# Interface substitutions in a nanobody designed against a Pelagibacterales protein

Target sequence: MFETSLKSGEIIEAIEFEIPQKSNYQKLPNPASRYAVVGVYVAKYKRGVNVAVTGAKSCVYNAKDLAGALSKNFSSSAINNVKITSSGMNSDIHASANYRANMVKTFAQKAVDAC

Starting nanobody sequence: QVQLVESGGGPVEAGGSLRLSCAASGRTEDIILMAWFRQAPGKEREFLSVLNWFFGEPSIADSVKGRFTMSRDPAKITVYLQMNGLKPEDTAVYYCAALYSIDPDDYESESTYDDWGQGTQVTVSS

Predicted starting complex, target first:
């Protein structure tokens, strides 16, 4: 079951975005669907790093702990000691919450390396 | 928490230059962003510049781009605002701010920042 951050009666008025210095998206595909089991998008800016995760929770979210580590050191090794909890993550026939938590970390590292 | 102390303000003639400093102390390991703002009499605080403490590359507001630059000295845990070509409208109290959050909604908004210095006055005479 997927959902958005929009509440009943809300609409999107505009979409604005800053162009990153570097960015990359890595995903663990689900062979049975078009949607990723876990997808991780990393974008580096002068001011810091944003990390967006899809497929792991009911909607896309910002992985603040990953972003913080990468905003101090933009390298896959900066992620090594970041804990990714399974709390609030999807668990279904495709992947457990714990597996998804592990894959968020792995695919964040892959995305950083591919930048 | 971090304690921020601005210095280097004062009177200056139009066309002149000043270099402001902001020294940080306390739990400085928590800092992600350092920023400069200013507030002219009767006006809201205006964003001027920001840098990521670890990356060191500043972003400068369009209103002062080309005249102001920002830099840091990690050894002194200090950021600088170099102001050139000063104009009377640059007269303001200049504030340094620190942000510990890694995912701020709007780094140009004063409400985003966690700690502030007390400010240093810059007065540009015509």
């Amino acid at each position: 079951m997927f959902e958005t951050s929009l509440k009943s009666g809300e609409i999107i008025e505009a979409i604005e975005f800053e162009i990153p210095q570097k960015s990359n998206y890595q995903k663990l595909p689900n062979p049975a669907s078009r949607y990723a089991v876990v997808g991780v998008y990393v974008a580096k800016y002068k001011r810091g790093v944003n990390v967006a995760v899809t497929g792991a929770k009911s909607c896309v979210y910002n992985a603040k702990d990953l972003a913080g580590a990468l905003s101090k050191n933009f390298s896959s090794s900066a992620i090594n000691n970041v804990k990714i909890t399974s709390s609030g993550m999807n668990s279904d026939i495709h992947a457990s919450a714990n597996y998804r938590a592990n894959m968020v970390k792995t695919f964040a590292q892959k995305a950083v390396d591919a930048c | 928490q971090v304690q921020l102390v601005e210095s280097g303000g004062g009177p200056v003639e139009a066309g002149g230059s000043l270099r402001l400093s902001c020294a940080a102390s306390g739990r400085t390991e928590d800092i992600i962003l350092m920023a400069w703002f200013r507030q002219a009499p009767g006006k809201e605080r205006e964003f001027l510049s920001v840098l990521n403490w670890f990356f060191g590359e500043p972003s400068i507001a369009d209103s002062v781009k080309g005249r102001f630059t920002m830099s840091r000295d990690p050894a002194k845990i200090t950021v600088y605002l170099q102001m050139n070509g000063l104009k009377p409208e640059d007269t303001a109290v200049y504030y340094c701010a620190a942000l510990y959050s890694i995912d701020p909604d709007d780094y140009e908004s004063e409400s985003t920042y966690d700690d502030w210095g007390q400010g240093t006055q810059v007065t540009v005479s015509s």

The target is a CO dehydrogenase flavoprotein C-terminal domain-containing protein from a Pelagibacterales bacterium. Its site comprises Q21, K44, Y45, G48 and V49 in strands, K46, R47, N73 and F74 in loops, and the helical residues K64, G68, L70, S71 and K72. Numbering is sequential along each chain and follows no antibody scheme.

All structures and outcomes come from computation rather than experiment. Each step modifies the parent sequence, meaning the best design so far, and is compared with it. Substitutions are always in the nanobody, and their contact partners in the target.

## 1. F55V and D103T

F55 in CDR2 rests against target K44, G48, V49 and S71, while D103 in CDR3 meets K64. The pair is strongly disfavored by the calculation and is discarded. No reliable complex is predicted, possibly because valine cannot span the surface covered by the ring, although losing an acid beside K64 may also matter.

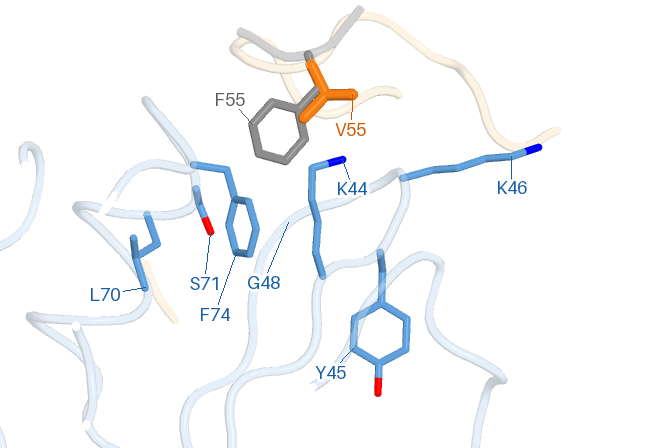
F55V overlaid on the parent pose near target K44, G48 and S71, with the old side chain gray, the new one orange and target residues blue. Throughout, dashed lines are the polar contacts of just the one model drawn; the discussion ignores those that don't recur across predictions.

## 2. N52Y and E57W

In CDR2, N52 hydrogen-bonds to the target backbone at R47 and S71, and E57 forms a hydrogen bond with Q21 and a salt bridge with K46. Computed binding goes down sharply. The variant has no dependable placement, suggesting that bulky rings cannot reproduce these polar links.

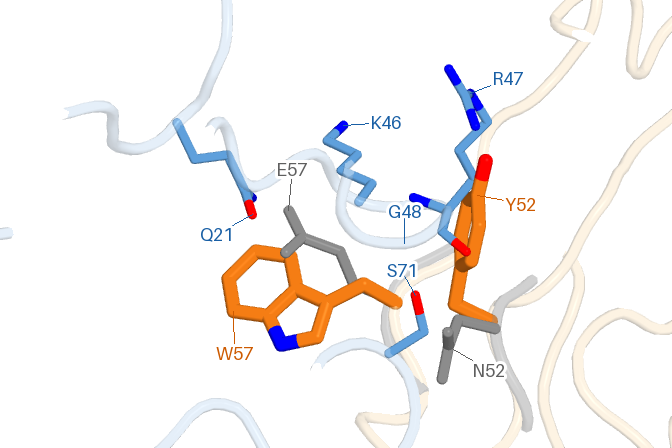
N52Y and E57W on the parent pose, with target Q21, K46, R47 and S71.

## 3. F54V and I102E

F54 lies against target K72, and I102 against K64 and G68. The modelled interface deteriorates severely, leaving no trustworthy contacts. Glutamate could in principle pair with K64, but the loss of nonpolar surface at both positions may outweigh that attraction.

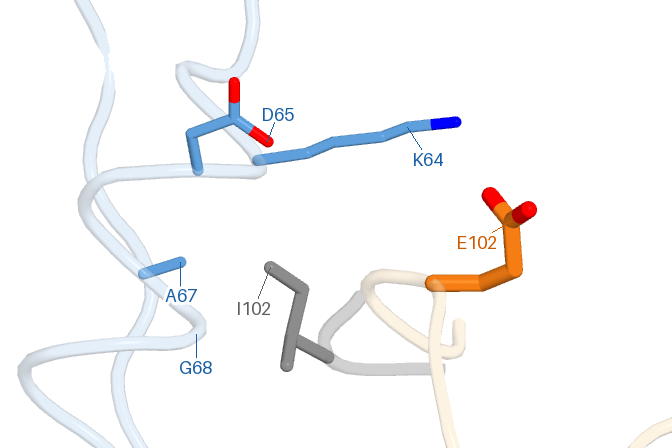
I102E on the parent pose, beside target K64 and G68.

## 4. L33D, N52D, E57A and P58T

L33 in CDR1 contacts target R47, N52 bonds to the backbone, E57 engages Q21 and K46, and P58 grazes K46. The calculation heavily disfavors this set and finds no convincing complex. Aspartate lacks the amide donor of asparagine and alanine cannot form a salt bridge, so disrupted polar contacts are a plausible cause.

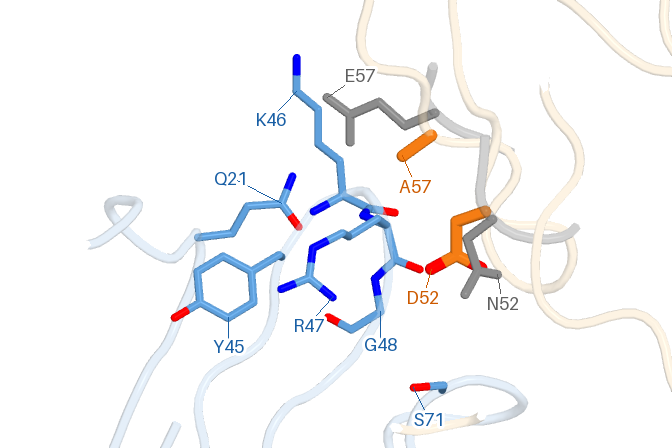
N52D and E57A superimposed on the parent pose, near target Q21, K46, R47 and S71.

## 5. I32D, F54K, I102S and P104D

I32 and F54 both touch target K72, I102 meets K64 and G68, and P104 brushes R47. Computed binding goes far down, and the docking becomes uncertain. Hydrophobic packing along the helix is probably lost, and the new lysine may repel K72.

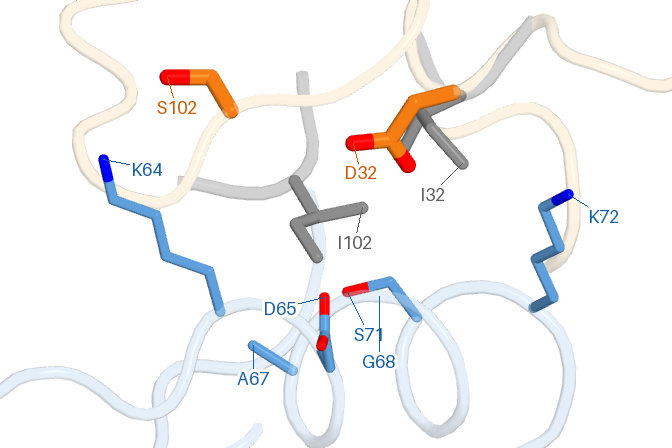
I102S and I32D on the parent pose, facing target K64, G68 and K72.

## 6. L33R, N52V, F54M and F55M

L33 and N52 adjoin target R47, F54 contacts K72, and F55 covers the patch around G48 and V49. The modelled interface deteriorates greatly, with no credible arrangement remaining. Valine has no side-chain hydrogen bonds to offer and arginine brings like charge toward R47, so the flexible methionines need not be responsible.

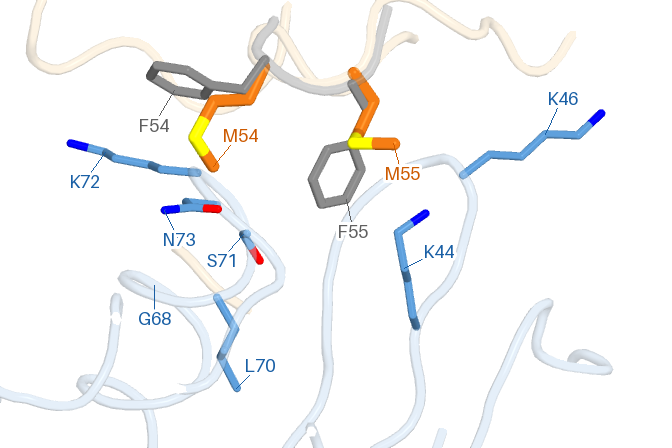
F55M and F54M on the parent pose, among target K44, S71 and K72.

## 7. F54I, F55K, S59D and D103E

F54 meets target K72, F55 lies beside K44 and V49, S59 skims K46, and D103 touches K64. This combination is strongly disfavored by the calculation, so the starting design remains the parent sequence. No pose is reliable, perhaps because a lysine at 55 is costly to bury next to K44.

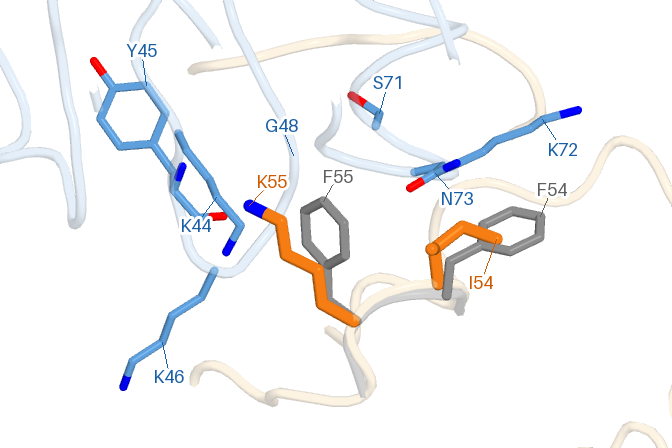
F55K and F54I overlaid on the parent pose, with target K44, K46 and K72.

## 8. F54Y and I102Y

F54 rests on target K72, and I102 on K64 and G68. Computed binding goes up, and both tyrosines enter the parent sequence. Y54 keeps the K72 contact, whereas Y102 settles against R47, G48 and V49. The likely advantage is that a larger side chain reaches new surface while a ring is preserved at 54, though the two effects are not separated.

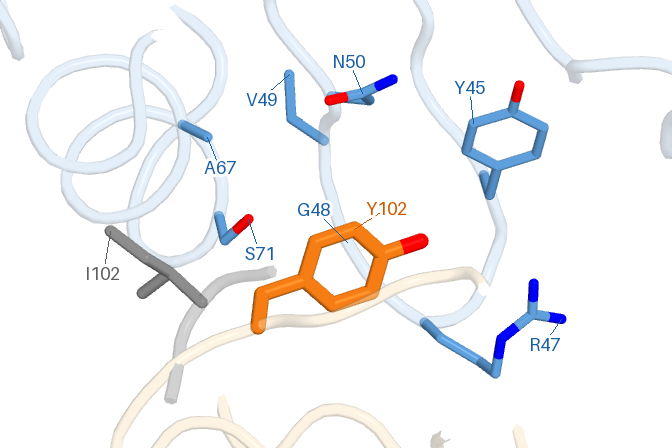
I102Y with target R47, G48 and V49.

## 9. F55W and Y107W

F55 contacts target K44, G48, V49 and S71, while Y107 now both touches and hydrogen-bonds to R47. Computed binding is essentially unchanged, and the parent sequence is retained.

W55 adds contacts with K46 and R47 and a hydrogen bond to the S71 backbone, and nanobody Y102 and P104 reach target Y45. However, W107 lies against R47 without a hydrogen bond, and nanobody E57 loses its bond to Q21. Gains and losses appear to cancel.

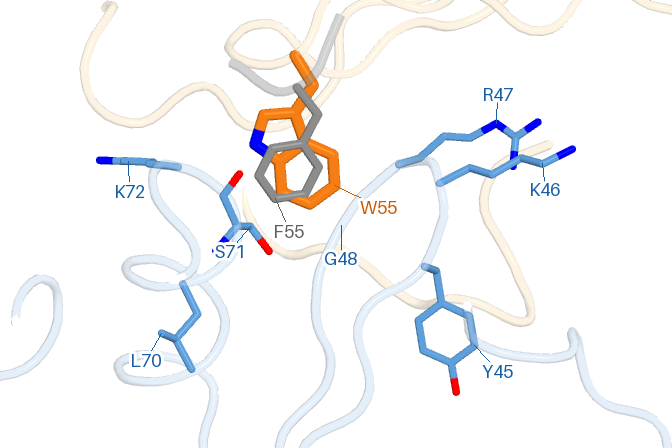
F55W with target K46, R47, G48 and S71.

## 10. I32D, V50Q, P58Y and Y107Q

I32 contacts target K72, V50 and Y107 lie against R47, the latter with a hydrogen bond, and P58 grazes K46. The modelled interface deteriorates markedly and yields no firm pose. The polar replacements may be poor partners for the hydrocarbon stretches of K72 and R47.

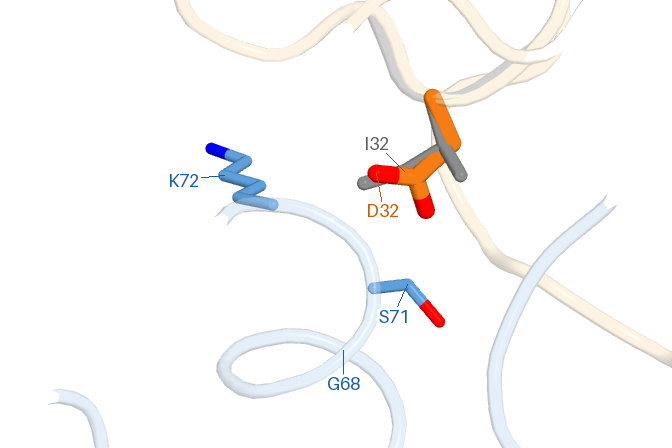
I32D on the parent pose, near target G68, S71 and K72.

## 11. L33D, Y54F, L99I and Y102G

L33 touches target R47, Y54 touches K72, and Y102 spans R47 to V49, while L99 has no consistent partner. The calculation disfavors the variant by a wide margin and cannot place it with confidence. L33D and Y102G both remove bulk around R47, which is a plausible explanation.

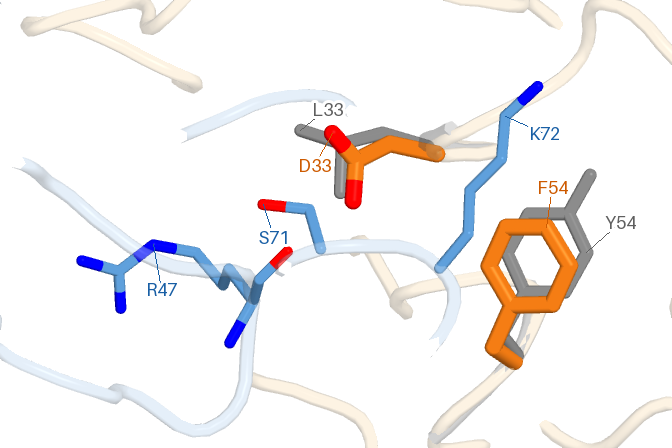
Y54F and L33D superimposed on the parent pose, with target R47, S71 and K72.

## 12. D30E and D103V

D30 only brushes target K72, and D103 no longer has a stable contact. The modelled interface improves, and both substitutions are carried forward. E30 remains peripheral, V103 lies against R47, and nanobody Y102 moves from R47, G48 and V49 to target K64 and A67. Exchanging an idle acid for a nonpolar contact is the likelier source of the gain, but D103V is not tested alone.

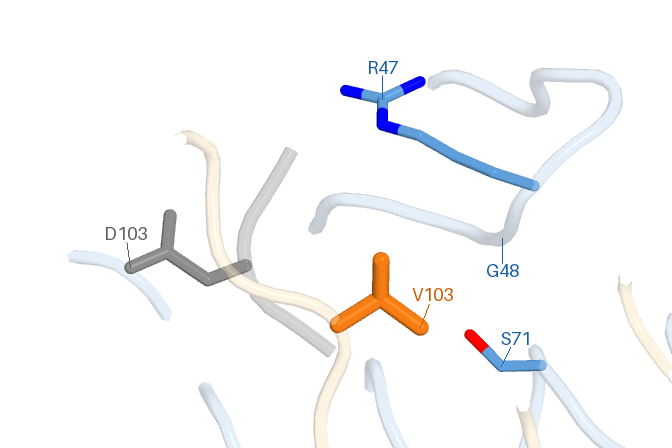
D103V with target R47, G48 and S71.

## 13. Y54F and Y102I

Y54, on target K72, and Y102, on K64 and A67, return to their starting identities. Computed binding goes down steeply, so the tyrosines stay. F54 still meets K72 and I102 still meets K64, but the A67 contact disappears. In CDR1, the backbone hydrogen bond from E29 to target K72 is lost, as is the contact of I32 with S71. One or both tyrosines may therefore help seat the neighboring loop.

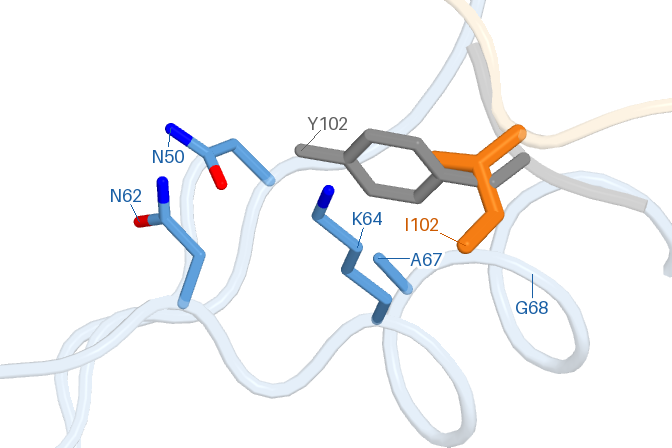
Y102I with target K64, A67 and G68.

## 14. N52P and Y54N

N52 bonds to the backbone of target R47 and S71, and Y54 leans on K72. The pair is heavily disfavored by the calculation, and no dependable complex emerges. Proline cannot donate hydrogen bonds and may distort CDR2, while asparagine offers K72 less surface than a ring.

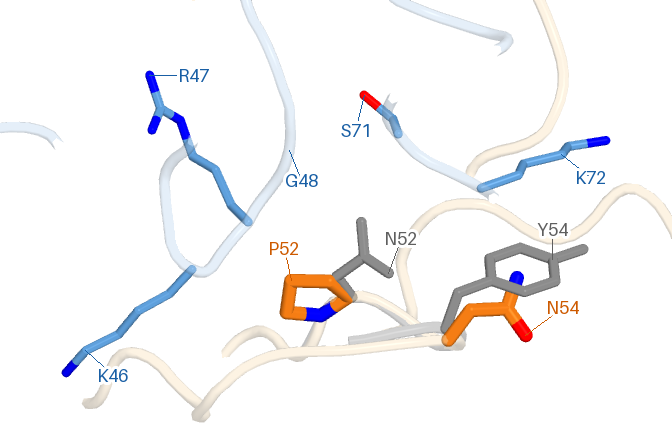
N52P and Y54N on the parent pose, beside target R47, S71 and K72.

## 15. N52G, Y54R, F55R and Y107H

N52 and Y107 engage target R47, Y54 meets K72, and the patch under F55 now extends to F74. The modelled interface deteriorates drastically, leaving the placement unresolved. Two arginines facing a lysine-rich surface are probably repelled, and glycine removes the amide that bonded to the backbone.

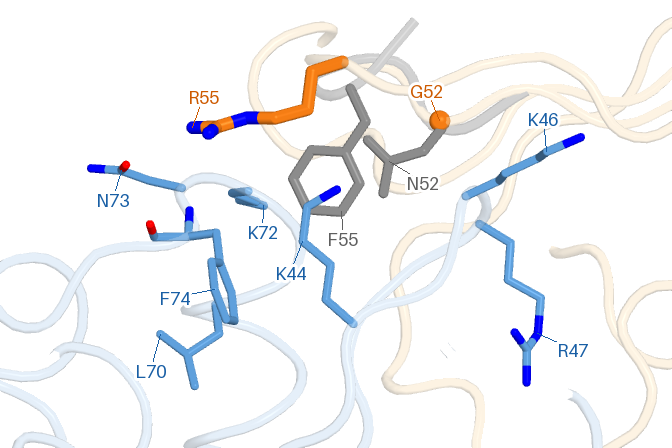
F55R and N52G on the parent pose, among target K44, R47, K72 and F74.

## 16. E30D and F55Q

E30 skims target K72, whereas F55 contacts K44, G48, V49, S71 and F74. Computed binding goes down by a large amount, without a reliable pose. Since aspartate at 30 is compatible with earlier complexes, losing the ring at 55 is the more probable cause.

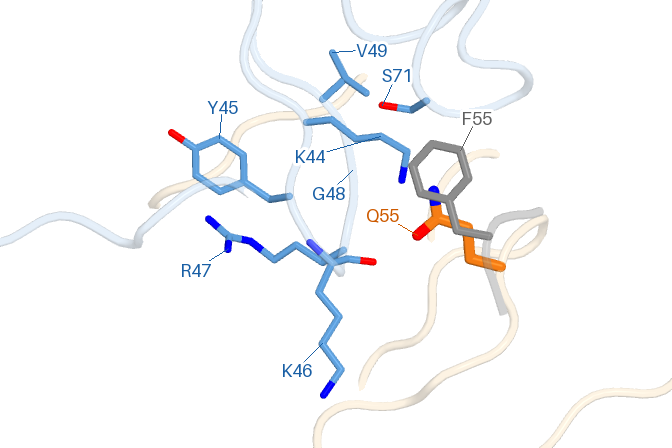
F55Q with target K44, G48, V49 and S71.

## 17. Y54D and S101A

Y54 lies along target K72, and S101 lightly touches G68. The calculation strongly disfavors the pair, and the design from step 12 remains the parent sequence. No convincing complex forms, which suggests that an opposite charge cannot replace ring packing on K72, although S101A may contribute.

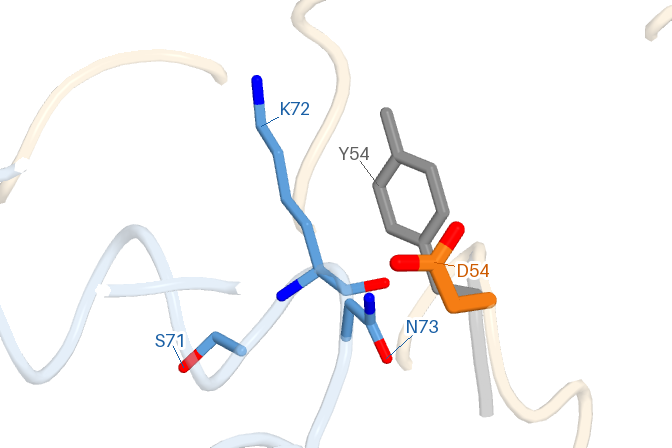
Y54D overlaid on the parent pose, near target S71, K72 and N73.

## 18. E29D, M34F, Y54H and P58D

E29 makes a backbone hydrogen bond to target K72, Y54 rests on the same lysine, P58 grazes K46, and M34 has no steady partner. The set is favored by the calculation and is adopted.

H54 preserves the K72 contact, D29 only brushes that residue, D58 stays marginal at K46, and F34 has no regular target contact. Nanobody E57 gains a salt bridge with K44. That bridge and the added negative charge near a basic loop may explain the improvement, but no single substitution can be credited.

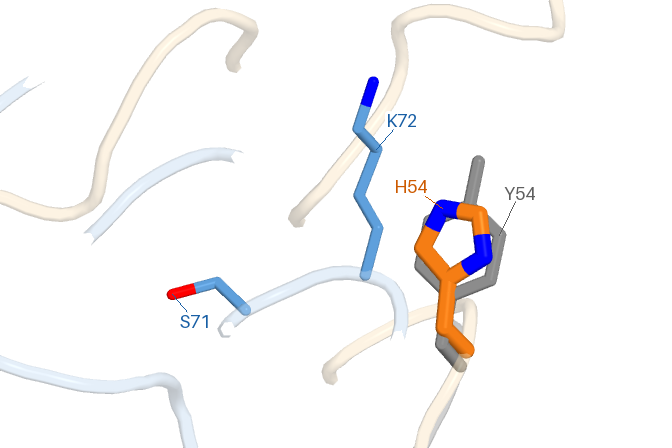
Y54H with target S71 and K72.

## The resulting design

The design from step 18 is the best overall. Its interface is confidently predicted, and its computed binding is far above that of the start, from which it differs by E29D, D30E, M34F, F54H, P58D, I102Y and D103V.

Final nanobody sequence: QVQLVESGGGPVEAGGSLRLSCAASGRTDEIILFAWFRQAPGKEREFLSVLNWHFGEDSIADSVKGRFTMSRDPAKITVYLQMNGLKPEDTAVYYCAALYSYVPDDYESESTYDDWGQGTQVTVSS

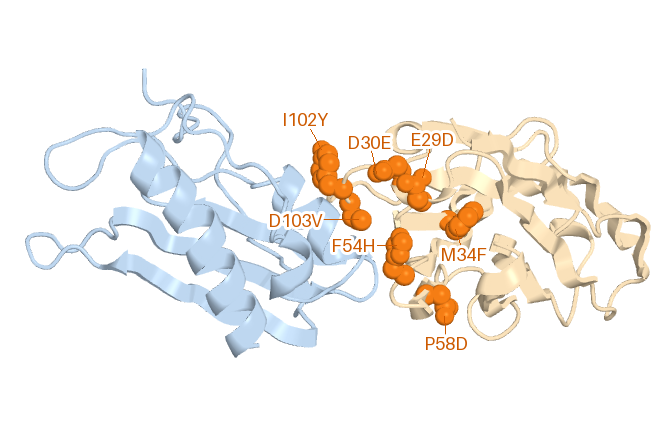
The whole final complex, with the target pale blue, the nanobody pale orange and side chains that differ from the start as orange spheres.

## What the predictions favor at this site

The predictions favor an interface built around CDR2. Asparagine at 52 bonds to the backbone of target R47 and S71, and glutamate at 57 engages Q21, K44 and K46. Position 55 suits a large aromatic side chain over G48 and V49, with phenylalanine retained and tryptophan apparently tolerated. Position 54 suits a ring against K72, and the improved designs carry tyrosine or histidine.

Around this core, the favored designs place I32 against the target helix, Y102 on K64 with a hydrogen bond in the final model, and L33, V103 and Y107 around R47. Although the site is basic, its lysines and arginine thus seem to serve largely as packing surfaces.

The predictions accommodate acids at the rim, at 29, 30 and 58, but disfavor variants that put them at packing positions 32, 33, 54 or 102. They also argue against replacing N52 or E57, removing the rings at 54 or 55, and introducing positive charge at 33, 54 or 55. Because every step combines substitutions, these preferences for individual positions remain inferences.